A site made of acidic helical side chains, a hydrophobic patch and a glycine-rich loop asks a binder to meet charges, nonpolar surface and bare backbone all at once. Such a site, on an ester cyclase from Streptomyces, was the target for the nanobody described here. All structures and binding effects were computed by a model, and none is an experimental observation.

Target sequence: MNHLEQLYRRWLQDFWGGDFEVAQDILTPGFVGHWPGQDVHGPGGAIEQVEQSHACFSDINTTLDVGPLVDGSLVAARWTFHGSYRGGIPGATAPAGTRIGFTGHDLFRAEGDRFAEYWVVSDVLGMMTRLGALGG

Starting nanobody: EVQLVESGGGLVQTGDSLRLSCAASGSDVGNLIMAWFRQAPGKQRELVARVVNPDTTRYADFAKVRFTISRDTAKQTVYLQMSSLRPEDTAVYYCAVEPFGFSYWGQGTQVTVSS

Folding the sequences together gives this model.
């Protein structure tokens, strides 16, 4: 398995599964992540994004649908997030325990043996809509 | 609807301490990321601290030493303990809940630190 493929699987499975200390191993100190509408910085910024997922969902399992595809220092993939809603999102009508899924695409640029830059697009709007959180 | 109500602001002197409270009502937000932000006159709103469910905290560099965020989940309340206050800490302090890039803000509480 390519080293960058191994790195991506640690991101998707270990890091997003809740092993937050993995971030220091797989991301450069200067990491920049481009989430829609915001940039986050360093492994700490990435950890905050994963912490949000765990605050809203339990029983998280993210499956790899396509890839990872590696071209030089770039890694791309399509994934599906699965989780059980914990409740607590303002305005949401879905009950706690509701099973939800949504898809997204990752693009990484590596520097050496760690990821330095990240772009993500995901169907969070669809997810929030399905939870009934965007009414009103 | 979720309502976030900040309290505890006021006029204080340089070197004083102040504790801000943010109570959430309307929905149970106890497991979500909650945060304090501040906005000084003419400046962009900036992060002060986050508490992530249940016990993880994060601080902006300027806040690491002097400020402590904490949460009482049973009361759905988040606190910001501020010590050694300085004139540059003068701002409106906002409580927020931040699910997935959507922000739900309180009305803010004014903190004014005189020299």
């Amino acid at each position: 398995m390519n080293h960058l493929e191994q790195l991506y699987r640690r991101w998707l499975q270990d890091f997003w599964g809740g092993d937050f200390e993995v971030a220091q191993d797989i991301l450069t100190p200067g990491f920049v992540g481009h989430w829609p509408g915001q940039d986050v910085h360093g492994p700490g910024g990435a950890i905050e994004q994963v912490e949000q997922s765990h605050a809203c969902f339990s029983d998280i399992n993210t499956t790899l649908d396509v890839g990872p595809l590696v071209d030089g220092s770039l890694v791309a993939a399509r994934w599906t997030f699965h989780g059980s809603y914990r409740g607590g999102i303002p305005g949401a009508t879905a009950p706690a325990g509701t099973r939800i899924g949504f898809t997204g695409h990752d693009l990484f640029r590596a520097e050496g043996d760690r990821f330095a830059e990240y772009w993500v697009v995901s169907d969070v709007l669809g997810m929030m809509t399905r939870l009934g959180a965007l009414g009103g | 609807e979720v309502q976030l109500v900040e309290s505890g602001g006021g006029l204080v002197q340089t070197g004083d301490s102040l504790r801000l409270s943010c109570a959430a009502s309307g929905s149970d937000v106890g497991n979500l990321i909650m945060a304090w932000f501040r906005q000084a006159p003419g400046k962009q709103r900036e992060l002060v601290a986050r508490v992530v469910n249940p016990d993880t905290t994060r601080y902006a560099d300027f806040a690491k030493v002097r400020f402590t965020i904490s949460r009482d989940t049973a009361k759905q309340t988040v606190y910001l303990q501020m010590s050694s206050l300085r004139p540059e800490d003068t701002a409106v302090y906002y409580c927020a809940v931040e699910p997935f890039g959507f922000s739900y803000w309180g009305q803010g509480t004014q903190v004014t630190v005189s020299s």

Residues are numbered sequentially along each chain rather than by an antibody scheme. At the outset, the binder's CDR2 faced the target's Glu48 and Glu51, CDR1 lay beside the loop from Arg86 to Ala92, and CDR3 reached the nonpolar surface around Val124 and Met128. Each step swapped binder residues in the running best, initially the starting nanobody, and swaps were carried forward only when they improved on it.

The first step combined Val52 to Arg in CDR2 with Val97 to Phe in CDR3; the valines had rested against the target's Glu51 and Pro90, respectively. The variant was predicted to bind worse. It could not be placed reliably on the target. Either larger side chain may have crowded the interface, despite the opposite charges of arginine and glutamate.

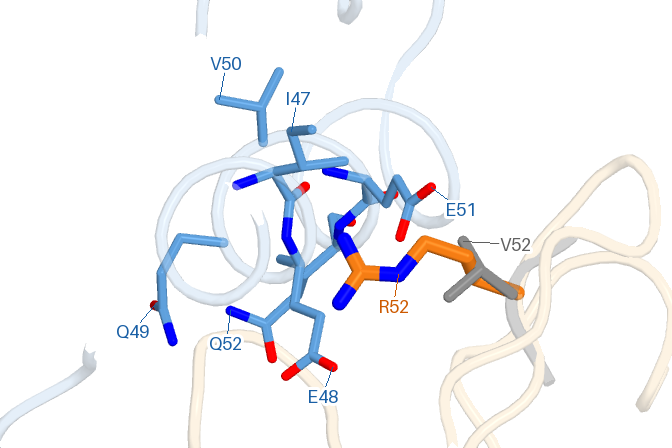
Val52 to Arg is overlaid on the earlier pose, with the old side chain gray, the new one orange and target residues Ile47 to Gln52 blue. Dashes in these pictures mark polar contacts in a single prediction; a bond that most other predictions lack is treated as absent in the text.

Next came Arg58 to Glu and Tyr104 to Met. The CDR2 arginine had touched the target's Glu48 and formed a salt bridge with Glu51, while the CDR3 tyrosine lay against Pro90. Together the swaps were expected to reduce affinity. No dependable pose emerged. Repulsion between carboxylates was a plausible cause, although the lost aromatic ring could also have mattered.

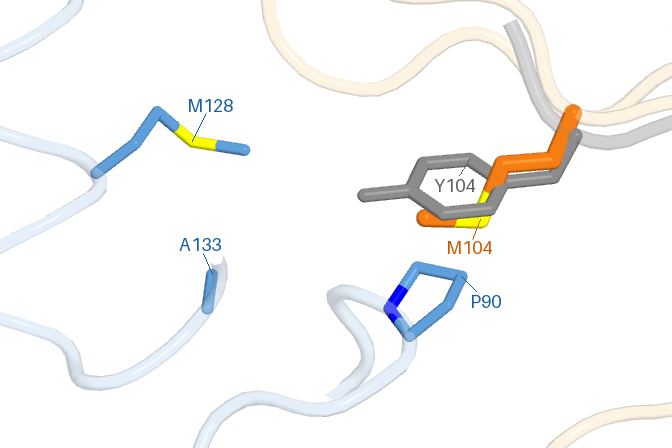
Tyr104 to Met is overlaid on the earlier pose beside target Pro90, Met128 and Ala133.

Glu98 to Asn altered a CDR3 residue that only grazed the target's Gln52. This swap was predicted to be neutral and was not kept. Asparagine made the same marginal contact, suggesting that the charge here contributed little.

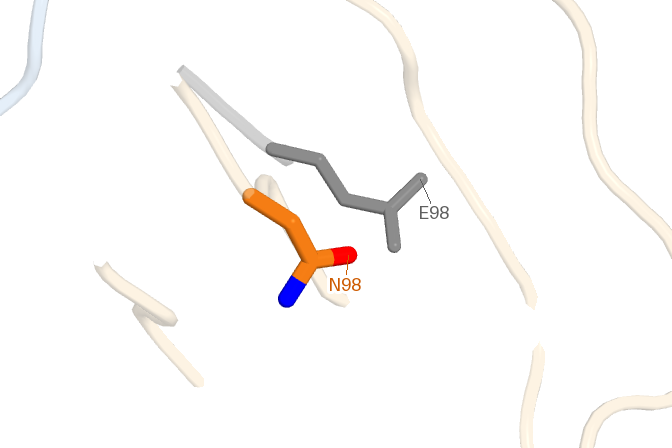
Glu98 to Asn is shown with no target residue near enough to draw.

Phe100 to Ile changed a CDR3 residue that contacted the target's Gln52, Ser53, Cys56, Phe57, Val124 and Met127, and whose backbone hydrogen-bonded to Gln52. The swap was predicted to be deleterious. The binder's placement became uncertain, probably because a shorter, branched side chain could not cover the surface spanned by the ring.

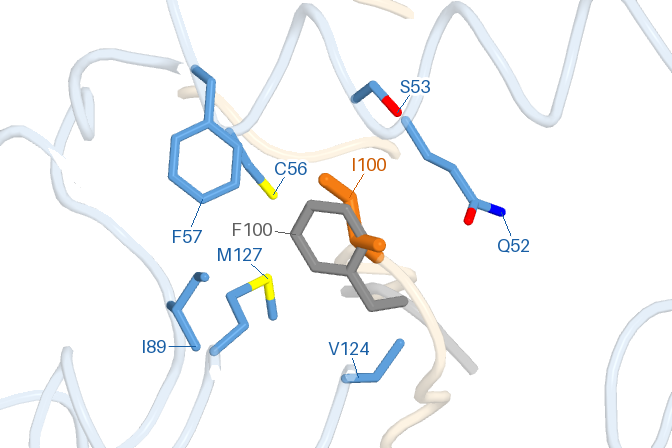
Phe100 to Ile appears among target residues including Cys56, Phe57, Val124 and Met127.

Nearby in CDR3, Phe102 to Met replaced a ring lying against the target's Leu125, Met128 and Leu134. By the model, this variant was less likely to bind. Its contacts could not be assigned, but hydrophobicity alone seemed insufficient: flexible methionine may have been a poor substitute for a broad, rigid ring.

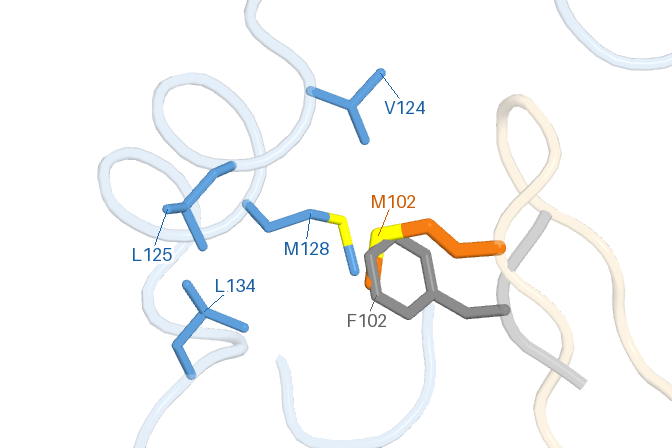
Phe102 to Met is shown with target Val124, Leu125, Met128 and Leu134.

In CDR1, Asn31 to Tyr enlarged a residue that lightly brushed the target's Ala55 and Arg86. The swap was predicted to be harmless, without displacing the running best. Tyrosine only skimmed Ala55, and the binder's Asn53 gained contact with the target's Glu51. The ring apparently found little to lie against.

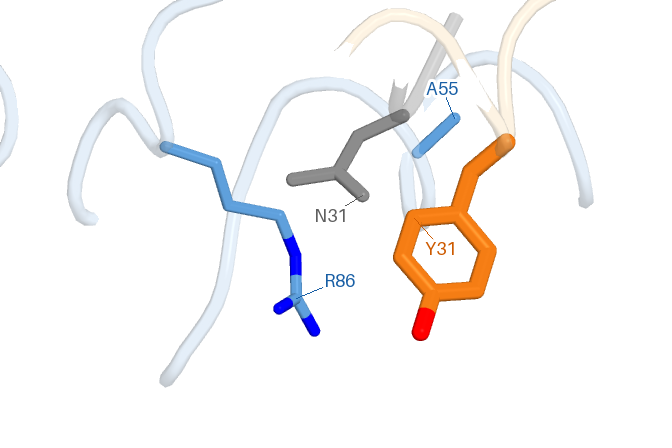
Asn31 to Tyr appears beside target Ala55 and Arg86.

The following step paired Arg50 to Leu with Gly101 to Asp. The CDR2 arginine had formed a salt bridge with the target's Glu48, and the CDR3 glycine had scarcely reached Gln52. The pair was predicted to be harmful, and the pose was left unresolved. Both swaps made the binder more negative near an acidic helix, so either could have been responsible.

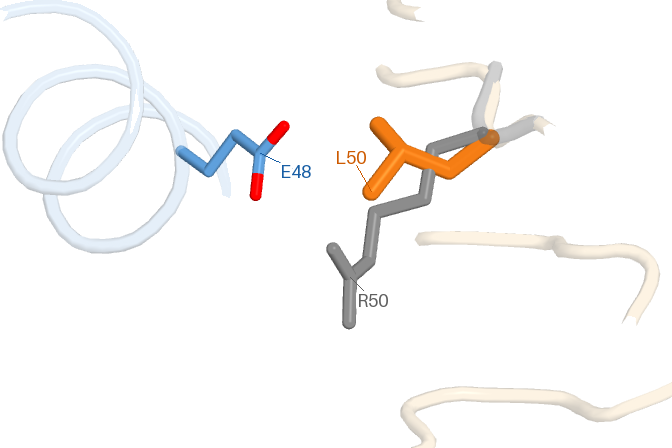
Arg50 to Leu is overlaid on the earlier pose next to target Glu48.

Asp28 to Glu, at a CDR1 position in faint contact with the target's Gly88, was tried with Phe102 to Glu, at the ring facing Leu125, Met128 and Leu134. This design was predicted to bind worse. It had no trustworthy pose. Putting a carboxylate against nonpolar side chains was the likelier cost, though the swaps were not separated.

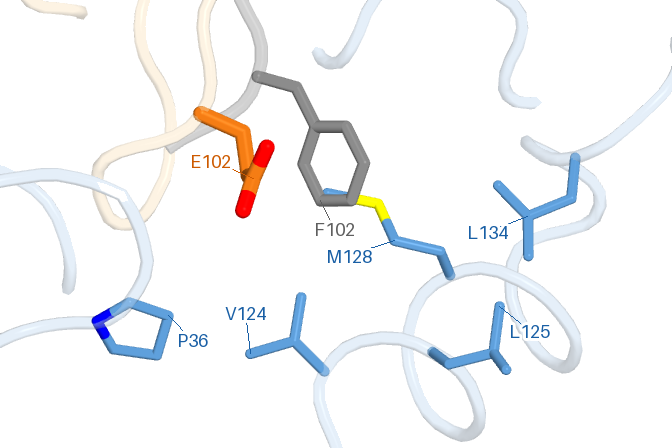
Phe102 to Glu is drawn with target residues including Leu125, Met128 and Leu134.

Ser27 to Arg lengthened a CDR1 residue that had made no consistent contact with the target. The swap was expected to enhance affinity, and this design became the running best. Arginine now lay against the target's Gly87, while the binder's Tyr104 gained contact with the target's Ala133. The longer side chain presumably reached a loop that serine could not.

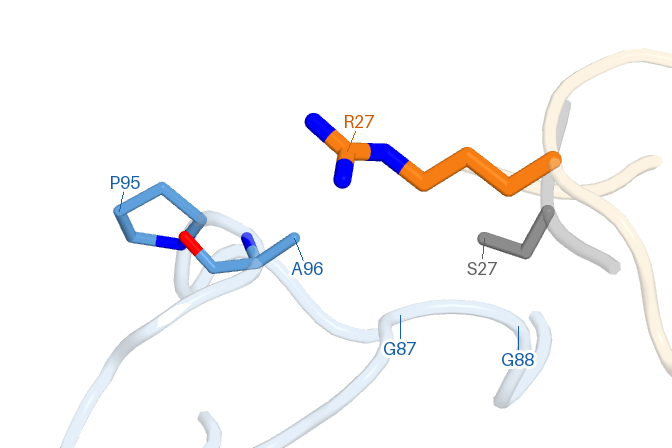
Ser27 to Arg is shown near target Gly87 and Gly88, with the old binder overlaid on the new pose.

With Arg27 in place, Val52 to Ile was combined with Phe102 to Met. Here the valine had touched the target's Glu48, and the phenylalanine Val124, Leu125, Met128 and Leu134. The variant was predicted to bind far worse, and its orientation was uncertain. Methionine had already been unfavorable alone, so the result said little about isoleucine.

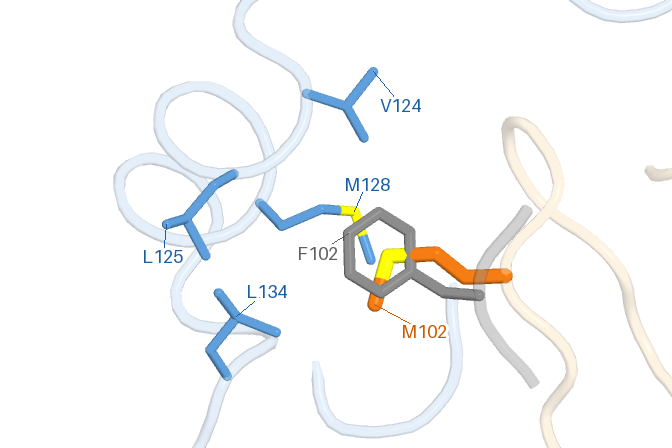
Phe102 to Met appears against target Val124, Leu125, Met128 and Leu134.

Asp28 to Ser and Tyr104 to Asn followed. The aspartate had only brushed the target's Gly87 and Gly88; the tyrosine contacted Ile89, Pro90, Met128 and Ala133 and hydrogen-bonded to the Ala133 backbone. The combination was predicted to be strongly deleterious. No reliable complex was obtained. Asparagine was probably too short to replace tyrosine's contacts, although a role for Asp28 in shaping CDR1 could not be excluded.

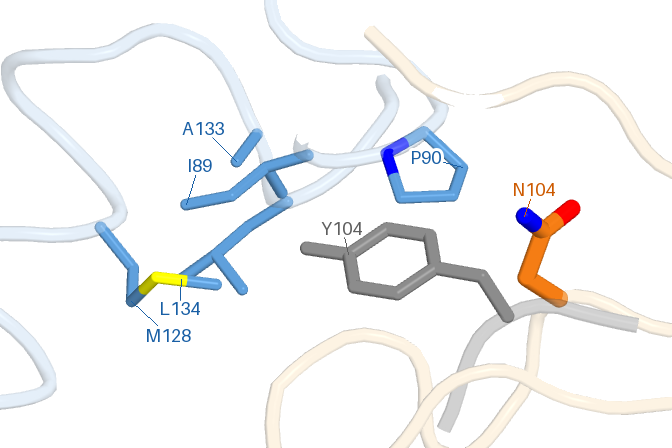
Tyr104 to Asn is overlaid on the earlier pose near target Ile89, Pro90, Met128 and Ala133.

Tyr104 to Leu then changed the same tyrosine, with the same contacts, on its own. This swap was expected to reduce affinity greatly. The model could not settle on a pose. Leucine is nonpolar but lacks both ring and hydroxyl, which suggested that tyrosine's shape, its hydrogen bond or both mattered.

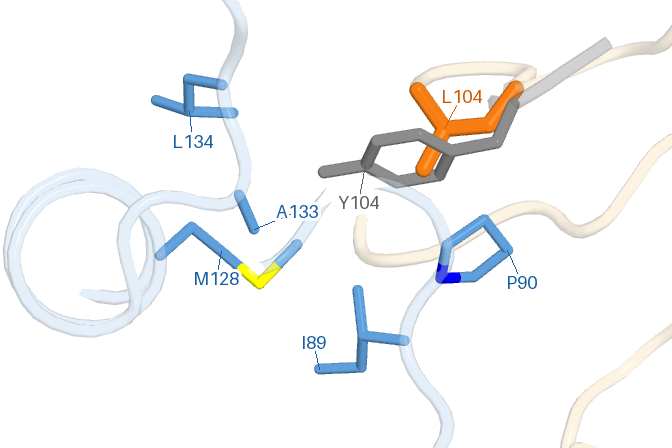
Tyr104 to Leu is overlaid on the earlier pose beside target Ile89, Pro90, Met128 and Ala133.

Glu98 to Gln returned to the position at the fringe of the target's Gln52. The variant was predicted to bind about as well, and the running best stood. Glutamine stayed marginal; the binder's Leu32 gained the target's Ile89, and its Phe102 lost the target's Val124. Again the charge seemed dispensable.

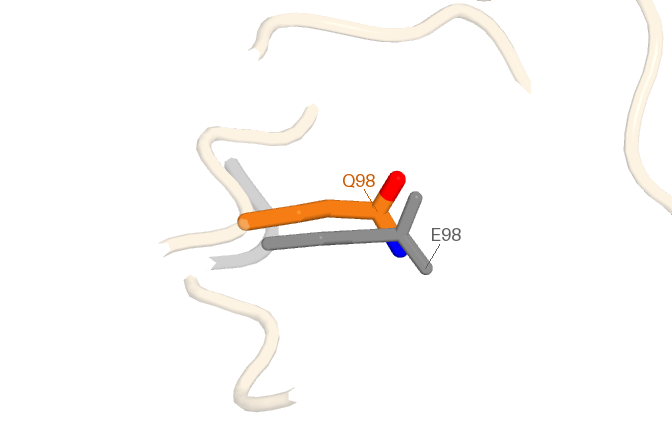
Glu98 to Gln is shown without target residues, none being close enough.

Asn31 to His in CDR1 was paired with Pro99 to Phe in CDR3. The asparagine had hardly touched the target's Ala55, and the proline had rested on Ile89. The pair was predicted to be highly beneficial, and both swaps entered the running best. Histidine lay against the target's Arg86 and hydrogen-bonded to the Gly87 backbone, while phenylalanine covered Ile89, Pro90 and Met128.

The pose also shifted. The binder's Arg27 now hydrogen-bonded to the target backbone at Ile89 and Ala92, and its Leu32 met the target's Gly88. In exchange, binder residues Val2, Val52 and Phe100 lost their packing against target Gly88, Glu48 and Gln52, respectively. The gain plausibly came from polar groups pairing with accessible loop backbone and a ring bridging loop and helix, but neither swap could be credited alone.

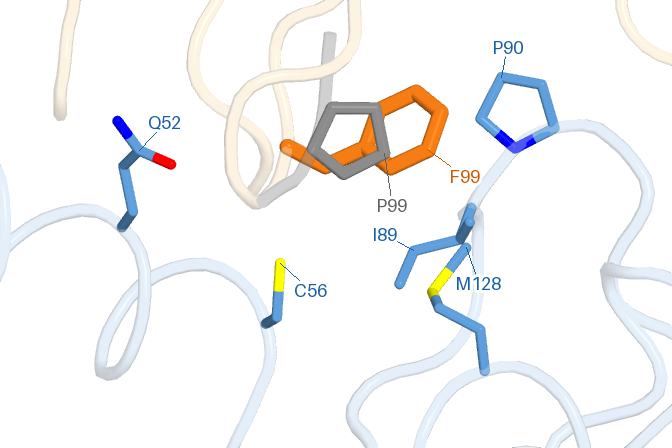
Pro99 to Phe is drawn with target Gln52, Cys56, Ile89, Pro90 and Met128.

From this design, Ile33 to Glu was tried with Phe100 to Tyr. The CDR1 isoleucine had touched the target's Gln52 and Ala55; the phenylalanine contacted Ser53, Cys56, Phe57 and Met127 and retained its backbone hydrogen bond to Gln52. By the model, the variant was far less likely to bind. Its pose was indeterminate. Either the new carboxylate or the new hydroxyl may have been buried without a partner.

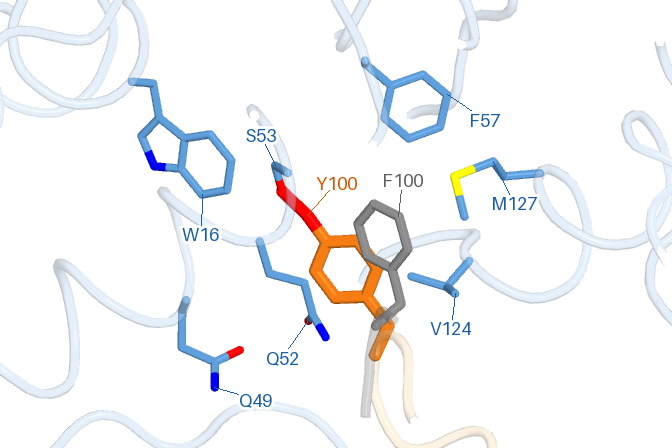
Phe100 to Tyr appears among target residues including Trp16, Ser53, Phe57 and Met127.

Arg27 to Tyr replaced the residue that lay along the target's Gly88 and bonded to the backbone of Ile89 and Ala92. The swap was predicted to be very harmful, and no convincing placement remained. Tyrosine probably could not reproduce the flexible reach and multiple hydrogen-bond donors of arginine.

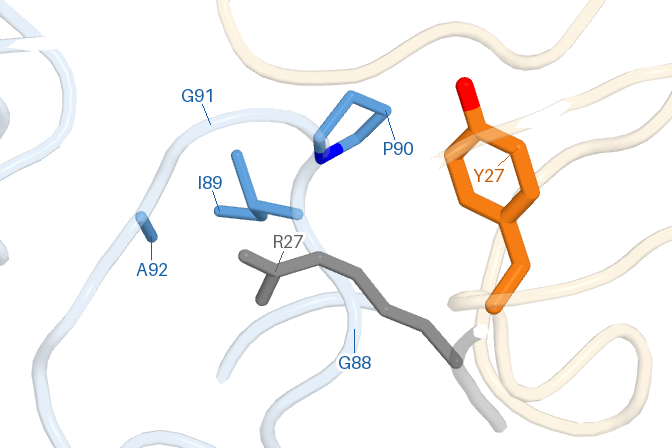
Arg27 to Tyr is overlaid on the earlier pose along target residues Gly88 to Ala92.

Val97 to Pro changed a CDR3 residue resting on the target's Pro90. The design was predicted to bind much worse. Proline kept that contact, and binder residues His31, Leu32 and Ile33 gained contacts with target Arg86, Ile89 and Glu51, respectively. However, the binder's Arg27 lost its hydrogen bonds to the loop, and Leu32 left the target's Cys56. Proline's constrained backbone may have distorted the base of CDR3 and altered how the binder sat.

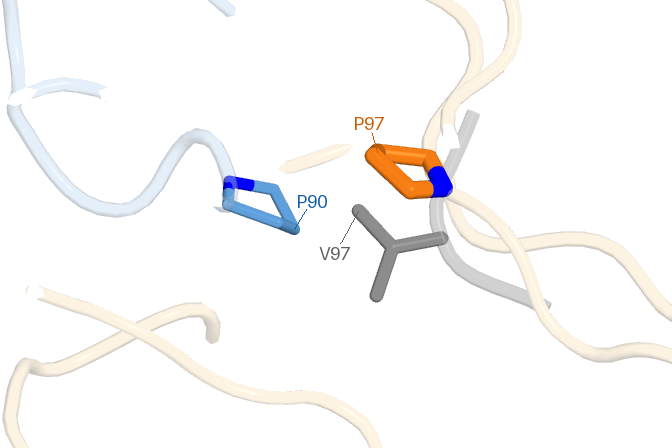
Val97 to Pro is shown beside target Pro90.

Ile33 to Arg placed a positive charge where isoleucine had met the target's Gln52 and Ala55. The swap was expected to reduce affinity. Arginine merely grazed the target's Glu48 and Gln52, apparently giving up compact packing without gaining a salt bridge.

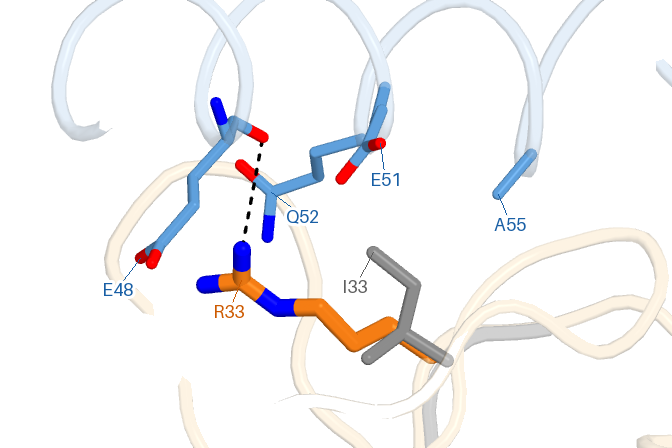
Ile33 to Arg is drawn with target Glu48, Glu51, Gln52 and Ala55.

The best design overall carried Ser27 to Arg, Asn31 to His and Pro99 to Phe. It was predicted to bind far better than the start, and its interface was modelled with confidence.

Final nanobody: EVQLVESGGGLVQTGDSLRLSCAASGRDVGHLIMAWFRQAPGKQRELVARVVNPDTTRYADFAKVRFTISRDTAKQTVYLQMSSLRPEDTAVYYCAVEFFGFSYWGQGTQVTVSS

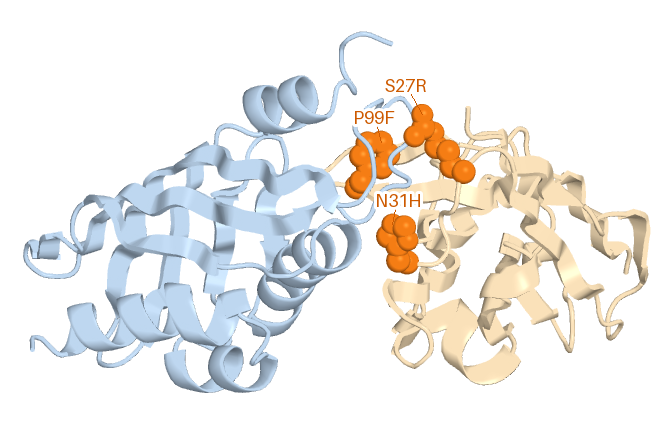
The final complex is shown with the target pale blue, the binder pale orange and the side chains that differ from the start as orange spheres.

For this target, the predictions favored hydrogen-bond donors reaching the backbone of the glycine-rich loop, as the binder's Arg27 and His31 did, and aromatic CDR3 side chains over the nonpolar surface, as with Phe99, Phe100 and Tyr104. His31 and Phe99 were supported only as a pair. The binder's Phe102 was also preferred to its replacements, although it was not among the final contacts. Around these, the predictions favored compact nonpolar residues at binder positions 33 and 97 and, on the weaker evidence of paired swaps, positive charge in CDR2, where Arg58 met the target's Glu51. Binder position 98 tolerated either amide. The predictions argued against exchanging the CDR3 rings for nonaromatic side chains, adding negative charge near the acidic helix or hydrophobic patch, and placing tyrosine at 27, arginine at 33 or proline at 97.